User: The target is a DUF86 domain-containing protein from Candidatus Hakubella thermalkaliphila, possibly just one domain of it, and the binder is a nanobody.

Target sequence: MAIDSQVVKARLRRLEKCLKKLTALAATKYEDFAADENLQDRAERNFQIAIECCLDIGTHIIAALNLGDILAYADVFRILGEKEILPRDFAEKIEKMAGFRNVLVHDYLEIDTKKVHHYLQQVDDFRKFAGHVLDFLEKRGEI

Starting nanobody: QVQLQESGGGLVQAGGSLRLSCAASGNIFRHFGMGWYRQAPGKEREFVAAIDTDGDTEYADSVKGRFTISRDNAKNTVYLQMNSLKPEDTAVYYCASILGIYWGQGTQVTVSS

The two are predicted to dock like this:
């Protein structure tokens, strides 16, 4: 089974578009963010898509290289950390974002605007994820 | 190895022009946006210009009308044409790509009055 670089590139391009929007939203003061449901909706949607891009890339790598079984979204980042595709401490950090995605998808009434704005200040973690994936693929000659 | 290499910097008088180039090694760069940033001594790095894969461009307000970004995918190269240069344009100019993950080493642009 081989990694399909087009699958990875497509998700990275989508992630790039999301990060542009999230970076602009991150510049918003919390008071303005909390007062504007349009800003909140855009942040939540683009966060969900960004997390899904990371999960899709991770799932593809795990499946293509037969690195383990995925039973829940958190398993993706755990396995990538165990296989040293991501640093272990970074894998633990970004795993929390998988949990946050579950709130965005399943618990709409429980969405905490402060937590959304908190994660907006950490959008660089998506860049770090992409960087580790690209480094891994480059070392394998896959990109 | 995936790498970005800037060239074309130098010393120029105010009102003059320079053309910066950023050569990318690797096929992946043509699938992503490319951009230019600059950093003056004692200041934070700032956005200058970007061009996406569709050729759509974006510019910082301070350079609109004076700077033009373009790309040549066959040569894996992005360009920054800088016209009507001012002393405040003096900075190290950096090329960046792929979510801001890859950066060049920078090229010095110095604009004398």
């Amino acid at each position: 089974m081989a990694i399909d670089s087009q699958v990875v590139k497509a998700r990275l391009r989508r992630l790039e578009k999301c990060l542009k929007k999230l970076t602009a939203l991150a510049a918003t003061k919390y008071e303005d963010f909390a007062a504007d449901e349009n800003l909140q909706d855009r942040a939540e949607r683009n966060f969900q898509i960004a997390i899904e891009c990371c999960l899709d890339i991770g799932t593809h790598i795990i499946a293509a290289l037969n690195l383990g079984d995925i039973l829940a979204y958190a398993d993706v980042f755990r396995i990538l950390g165990e296989k040293e595709i991501l640093p272990r401490d970074f894998a633990e950090k970004i795993e929390k974002m998988a949990g946050f995605r579950n709130v965005l998808v399943h618990d709409y009434l429980e969405i905490d605007t402060k937590k959304v704005h908190h994660y907006l200040q950490q959008v660089d973690d998506f860049r770090k994820f992409a960087g580790h994936v690209l480094d891994f693929l480059e070392k394998r000659g896959e990109i | 190895q995936v790498q970005l290499q800037e060239s074309g910097g130098g010393l120029v008088q105010a009102g003059g022009s320079l053309r910066l180039s950023c050569a990318a090694s690797g096929n992946i760069f043509r699938h992503f946006g490319m951009g230019w940033y600059r950093q003056a001594p004692g200041k934070e790095r700032e956005f200058v210009a970007a061009i996406d894969t569709d050729g759509d461009t974006e510019y910082a307000d301070s350079v609109k009308g004076r700077f033009t970004i373009s790309r040549d995918n066959a040569k894996n190269t992005v360009y920054l044409q800088m016209n009507s240069l001012k002393p405040e344009d003096t900075a190290v100019y950096y090329c960046a790509s792929i979510l801001g993950i890859y950066w060049g080493q920078g090229t010095q642009v110095t604009v004398s009055s």

How does this design sit on the target?

Expert: The prediction finds no reliable placement for it. All structures and binding outcomes here are computed, not measured. Each variant is built on the running best and compared with it, and nanobody residues are numbered sequentially along the chain, not by an antibody scheme.

User: What does H31E, in the binder's CDR1, do?

Expert: Predicted affinity rises sharply. The nanobody now takes up a defined position, with E31 forming a salt bridge to target K9. Replacing a mostly neutral histidine with a carboxylate plausibly suits this stretch of the target, which is rich in lysine and arginine. This variant becomes the running best.

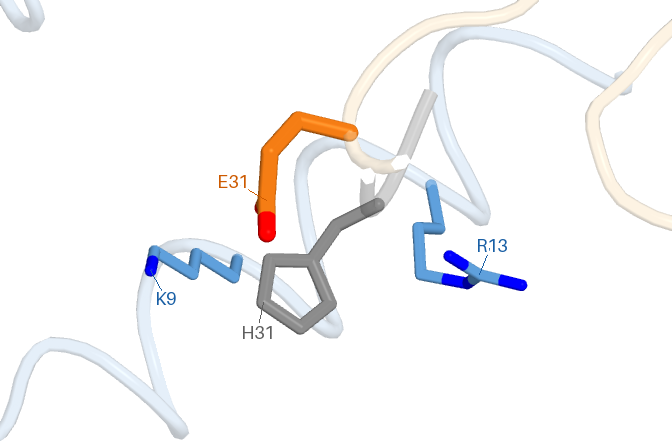
H31E beside target K9 and R13, with the old side chain gray, the new one orange and target residues blue. Each close-up shows one of several predicted models, with close polar atoms joined by dashes; the text follows the consensus of the predictions, so the two can differ.

User: What about F32K in CDR1 with D52Y in CDR2?

Expert: The pair comes out far behind in the prediction. In the running best, F32 rests against target L134, while D52 lies along target K20 and forms salt bridges with both K17 and K20. The variant cannot be placed reliably. It removes a negative charge and adds a positive one near a basic surface, which may be the cause, but the two effects cannot be separated.

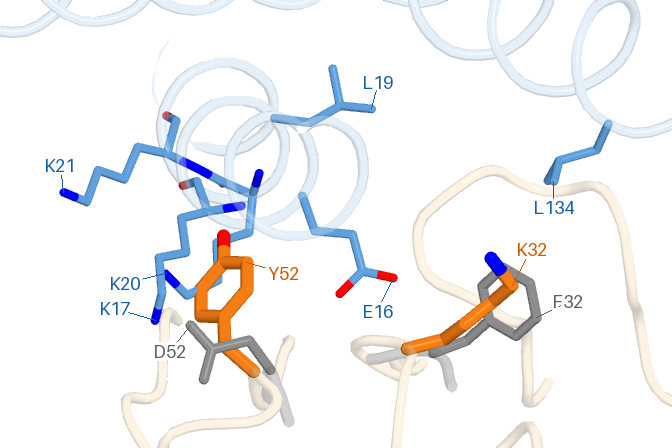
D52Y and F32K laid onto the earlier design's pose, with target E16, K17, L19, K20, K21 and L134.

User: And D56W, in CDR2?

Expert: That is a large predicted loss. D56 pairs with target K17, whereas tryptophan finds no lasting partner. The nanobody shifts, and framework Y37 and F47 lose their contacts with target R127 and T23. New CDR1 contacts with target R13 and I143 evidently do not compensate, suggesting that the aspartate helps hold the binder in register.

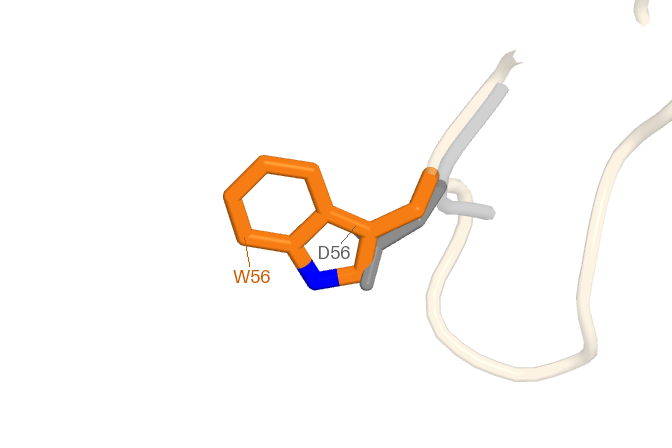
D56W with the old binder laid onto the new pose, where no target residue is close enough to be drawn.

User: How does D56A with E58W, both in CDR2, fare?

Expert: Predicted binding is greatly reduced. A56 gives up the salt bridge to target K17. E58 lies against target K20 and K21 and pairs with R42, but W58 only grazes K20. The binder's D52 and D54 also lose their bridges to K17, so the loop's charge pairs seem to depend on one another. Neither substitution can be blamed alone.

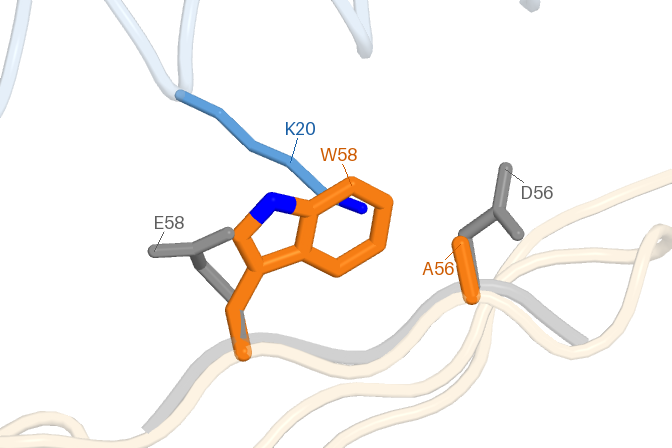
E58W and D56A near target K20, with the old binder laid onto the new pose.

User: What happens with L99Y and G100W, in CDR3?

Expert: Predicted affinity falls steeply. L99 nestles among target L12, L15, E16 and A130. Tyrosine keeps these contacts, reaches L19 and R127, and hydrogen-bonds to the backbone of L12 and E16. W100, like the glycine, only brushes R127. Elsewhere, binder F32, Y37 and D56 lose their contacts with target L134, R127 and K17. The added bulk may enrich one site while unseating others.

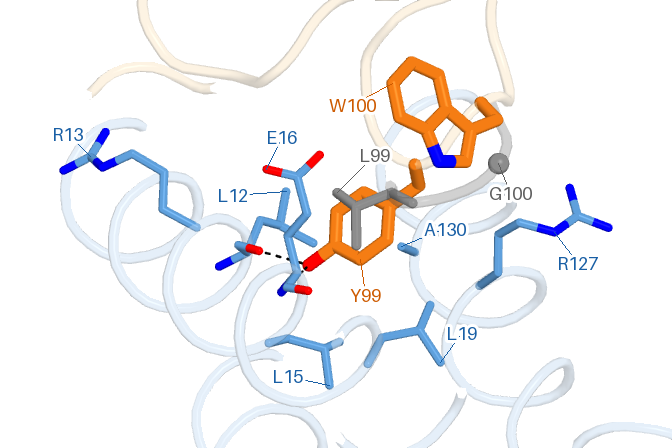
L99Y and G100W among target L12, R13, L15, E16, L19, R127 and A130.

User: And D52H with G100S?

Expert: This variant falls far behind in the prediction, with no dependable binding position. Histidine removes the negative charge that D52 offers target K17 and K20, while serine replaces a flexible glycine at the edge of target R127. The lost charge is a reasonable suspect, though serine could also constrain CDR3.

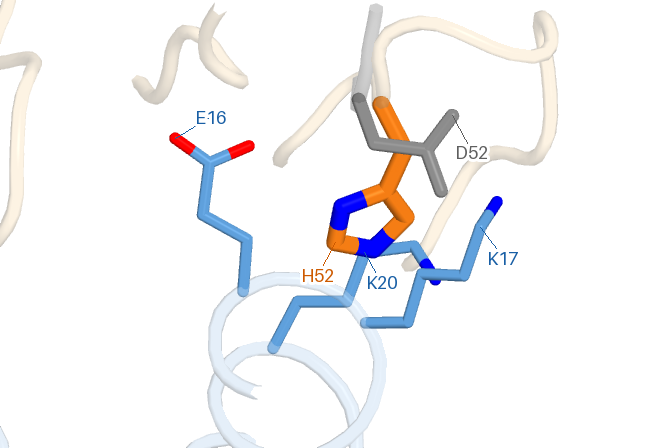
D52H laid onto the earlier design's pose, with target E16, K17 and K20.

User: What does L99E do?

Expert: It brings a large predicted loss, and the model no longer settles on a placement. The leucine's site is largely nonpolar, formed by target L12, L15 and A130 along with the acidic E16. A glutamate there would probably be partly buried beside a like charge, so acids do not suit every part of this surface.

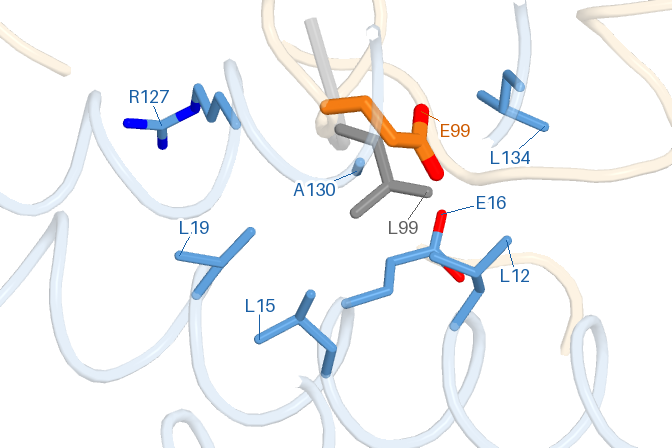
L99E with target L12, L15, E16, L19, R127, A130 and L134.

User: How about D52G with D56Q?

Expert: Predicted binding is much reduced. Neither new residue keeps a stable contact, so the aspartates' bridges to target K17 and K20 disappear. The nanobody moves, with CDR1 picking up target K9 and R13 while Y37 and F47 leave target R127 and T23. This resembles D56W and again suggests that the acidic loop sets the orientation.

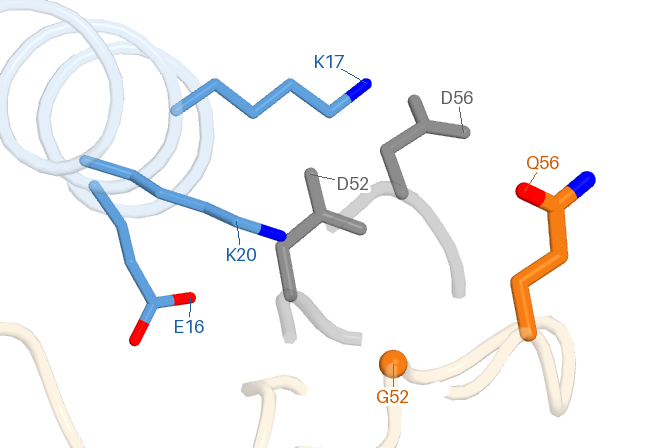
D52G and D56Q with target E16, K17 and K20.

User: What comes of G33R in CDR1 with T53Q in CDR2?

Expert: Predicted affinity drops a long way. G33 makes a backbone hydrogen bond to target E16, whereas R33 puts a positive charge near target K20. Position 53 only skims target R13, before and after. The binder shifts and loses its contacts from F32, Y37 and F47. Repulsion from the arginine is plausible, though this pair does not isolate it.

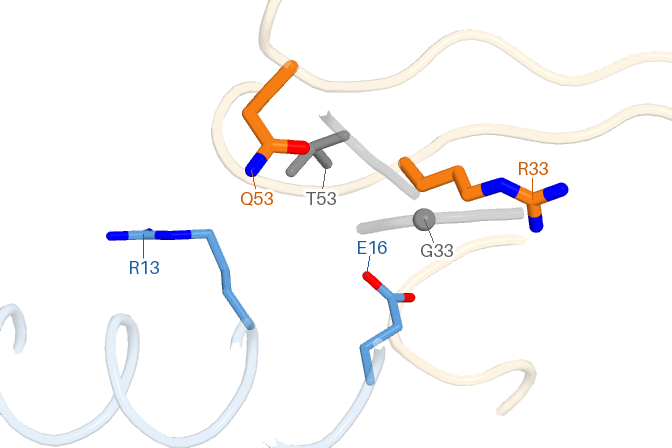
G33R and T53Q with target R13 and E16.

User: And I98L, in CDR3?

Expert: It comes out well behind in the prediction. Both residues lie against target E16 and K20 and make a backbone hydrogen bond to R127. Elsewhere, E31 gains a bridge to target R13 and F32 leaves target L134. These small differences do not explain so large a loss.

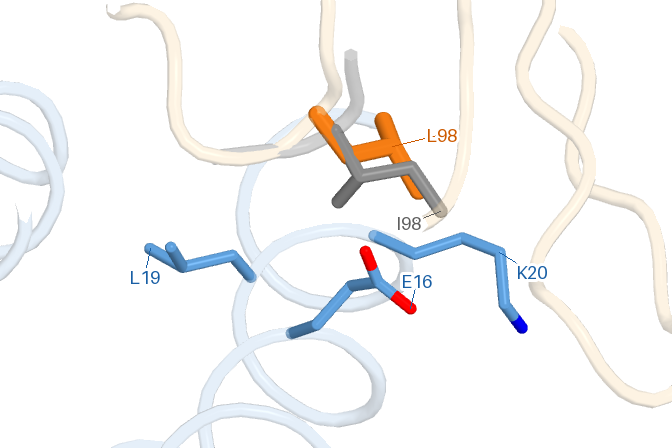
I98L with target E16, L19 and K20.

User: What about D52A with D56H?

Expert: The result is a heavy predicted loss, without a trustworthy placement. Both carboxylates facing target K17 are gone, including the one that also pairs with K20. Alanine cannot form such bridges, and histidine is neutral or positive, so the outcome fits a need for negative charge in this loop.

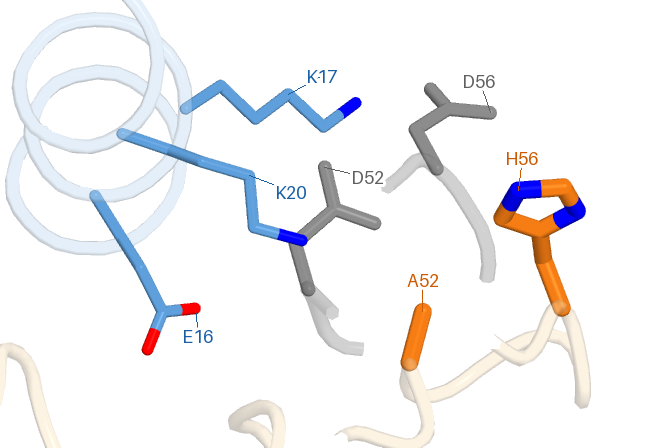
D52A and D56H with target E16, K17 and K20.

User: What does G33R do by itself?

Expert: Predicted affinity falls sharply. The glycine's hydrogen bond to target E16 again gives way to an arginine close to target K20. The nanobody shifts toward target E138 and I143, giving up its contacts with L134, R127 and T23. The arginine is therefore enough to cause a loss without T53Q, whether through charge, size or both.

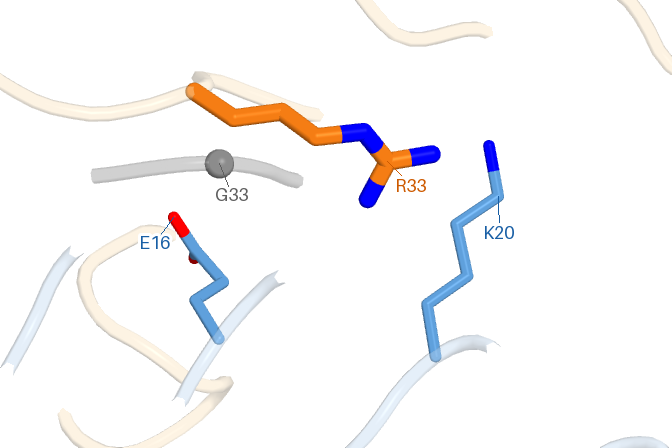
G33R with target E16 and K20.

User: And I98V?

Expert: Predicted binding is reduced, though less severely than with leucine. Valine retains the contacts with target E16 and K20 and the backbone bond to R127, while F32 again slips off target L134. The contacts offer little explanation. Valine shares isoleucine's branching next to the backbone but is a carbon shorter, so both shape and length may matter.

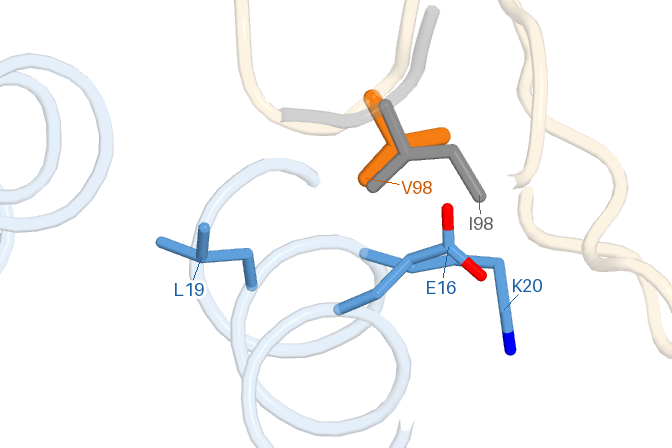
I98V with target E16, L19 and K20.

User: How does D52E fare?

Expert: It lands far behind in the prediction. Glutamate keeps the bridge to target K20, but loses K17 and comes close to the negatively charged target E16. The binder shifts, breaking the hydrogen bonds from G33 to E16 and from Y37 to target R127. Charge alone seems insufficient here, and aspartate's shorter reach probably places it better.

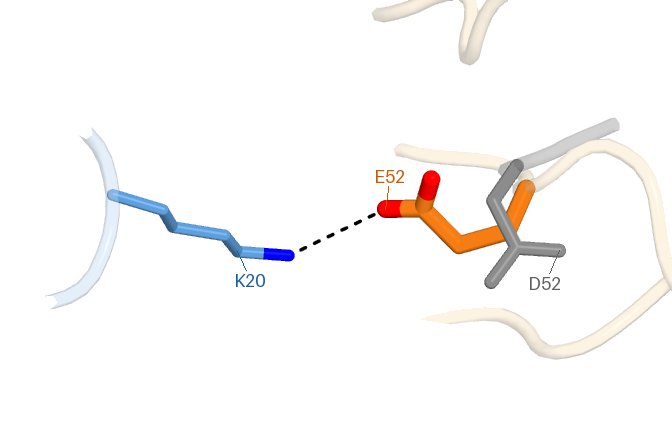
D52E near target K20, with the old binder laid onto the new pose.

User: What happens with E31F?

Expert: There is a large predicted loss. The salt bridge to target K9 disappears, and phenylalanine makes only glancing contact with target R13 and E16. As with the starting histidine, a ring appears less suited to these charged surroundings than glutamate.

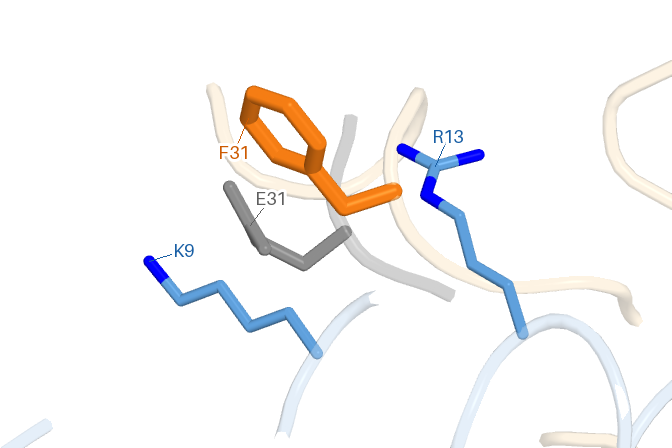
E31F with target K9 and R13.

User: And F32Y in CDR1 with I101L in CDR3?

Expert: Predicted binding is improved. F32 rests on target L134, whereas Y32 only brushes L134 and E16. L101 lies against L134, as the isoleucine does. E31 loses its bridge to target K9, and L99 loses contact with target A130. The contacts therefore do not account for the gain, and neither substitution can take the credit alone. Both are carried forward in the new running best.

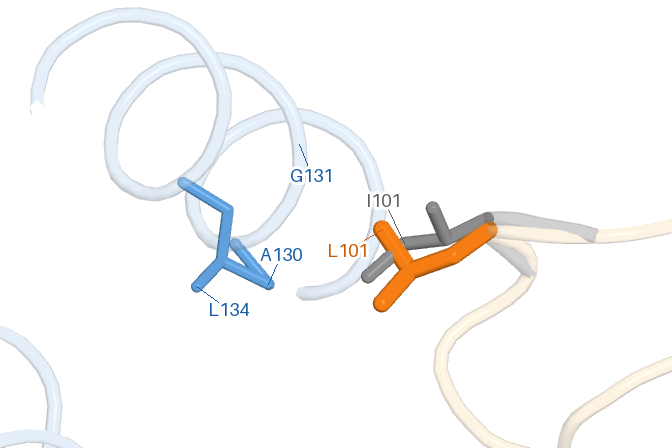
I101L with target A130, G131 and L134.

User: What about E31Y with G33D?

Expert: Predicted affinity falls far below the running best, and no placement is reliable. E31 by now only skims target K9, R13 and E16, while G33 still hydrogen-bonds to E16. Aspartate could crowd or repel that glutamate, and tyrosine puts a ring back at 31, so either might contribute.

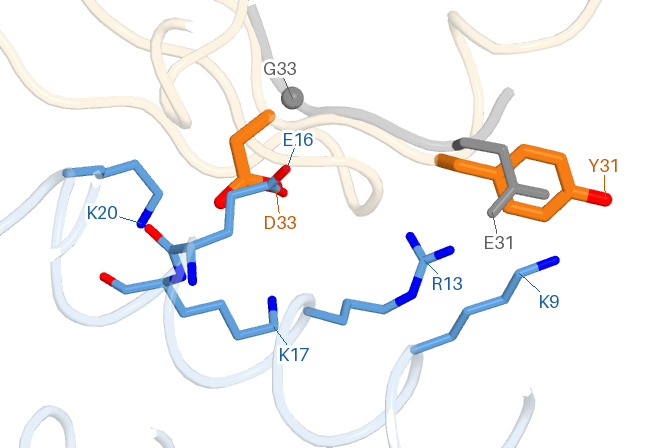
E31Y and G33D laid onto the earlier design's pose, with target K9, R13, E16, K17 and K20.

User: And G33E?

Expert: Predicted binding is greatly reduced, and the nanobody has no well-defined position. The substitution adds a long acidic side chain where glycine's backbone meets target E16. Since arginine also loses here, limited room or a need for glycine's flexibility explains the pattern better than charge alone.

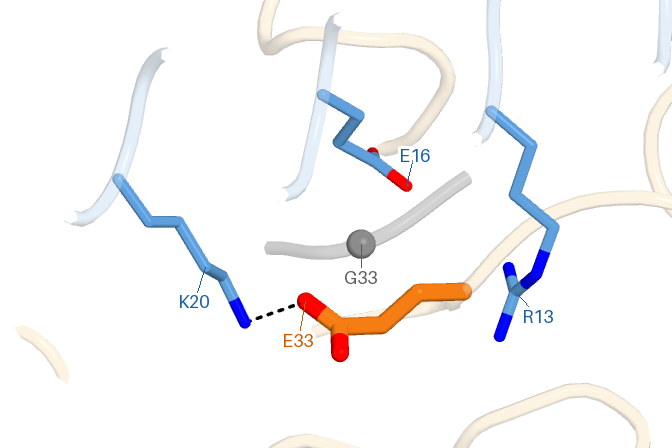
G33E with target R13, E16 and K20.

User: Which design is best overall, and what does this target want from a binder?

Expert: The best carries H31E, F32Y and I101L. It comes out far ahead of the start in the prediction, with a confidently modelled interface on the target's helices.

Final nanobody: QVQLQESGGGLVQAGGSLRLSCAASGNIFREYGMGWYRQAPGKEREFVAAIDTDGDTEYADSVKGRFTISRDNAKNTVYLQMNSLKPEDTAVYYCASILGLYWGQGTQVTVSS

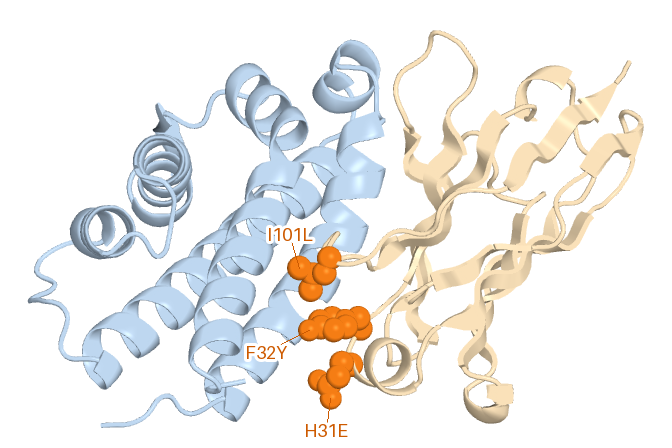
The whole final complex, with the target pale blue, the binder pale orange and side chains that differ from the start as orange spheres.

The predictions favor an acidic CDR2 against the target's basic patch. Binder D52, D54 and D56 pair with target K17, D52 also pairs with K20, and E58 reaches R42. Position 52 appears to need aspartate specifically. In CDR1, they favor glycine at 33, whose backbone bonds to target E16, and glutamate at 31, although its bridge to K9 does not persist.

In CDR3, they favor aliphatic side chains: I98 against target E16 and K20, L99 against L15 and E16, and L101 against L134, with L101 supported only together with Y32. Binder Y37 and the backbone of I98 hydrogen-bond to target R127, T53 bonds to R13, F47 covers T23 and A24, and A50 meets K20. Of these, Y37, F47 and A50 are never varied.

The predictions argue against removing CDR2's acids, putting a charged side chain at 33 or an acid at 99, placing a ring at 31, or enlarging 99 and 100 together. They also favor keeping isoleucine at 98, where even its closest relatives come out behind.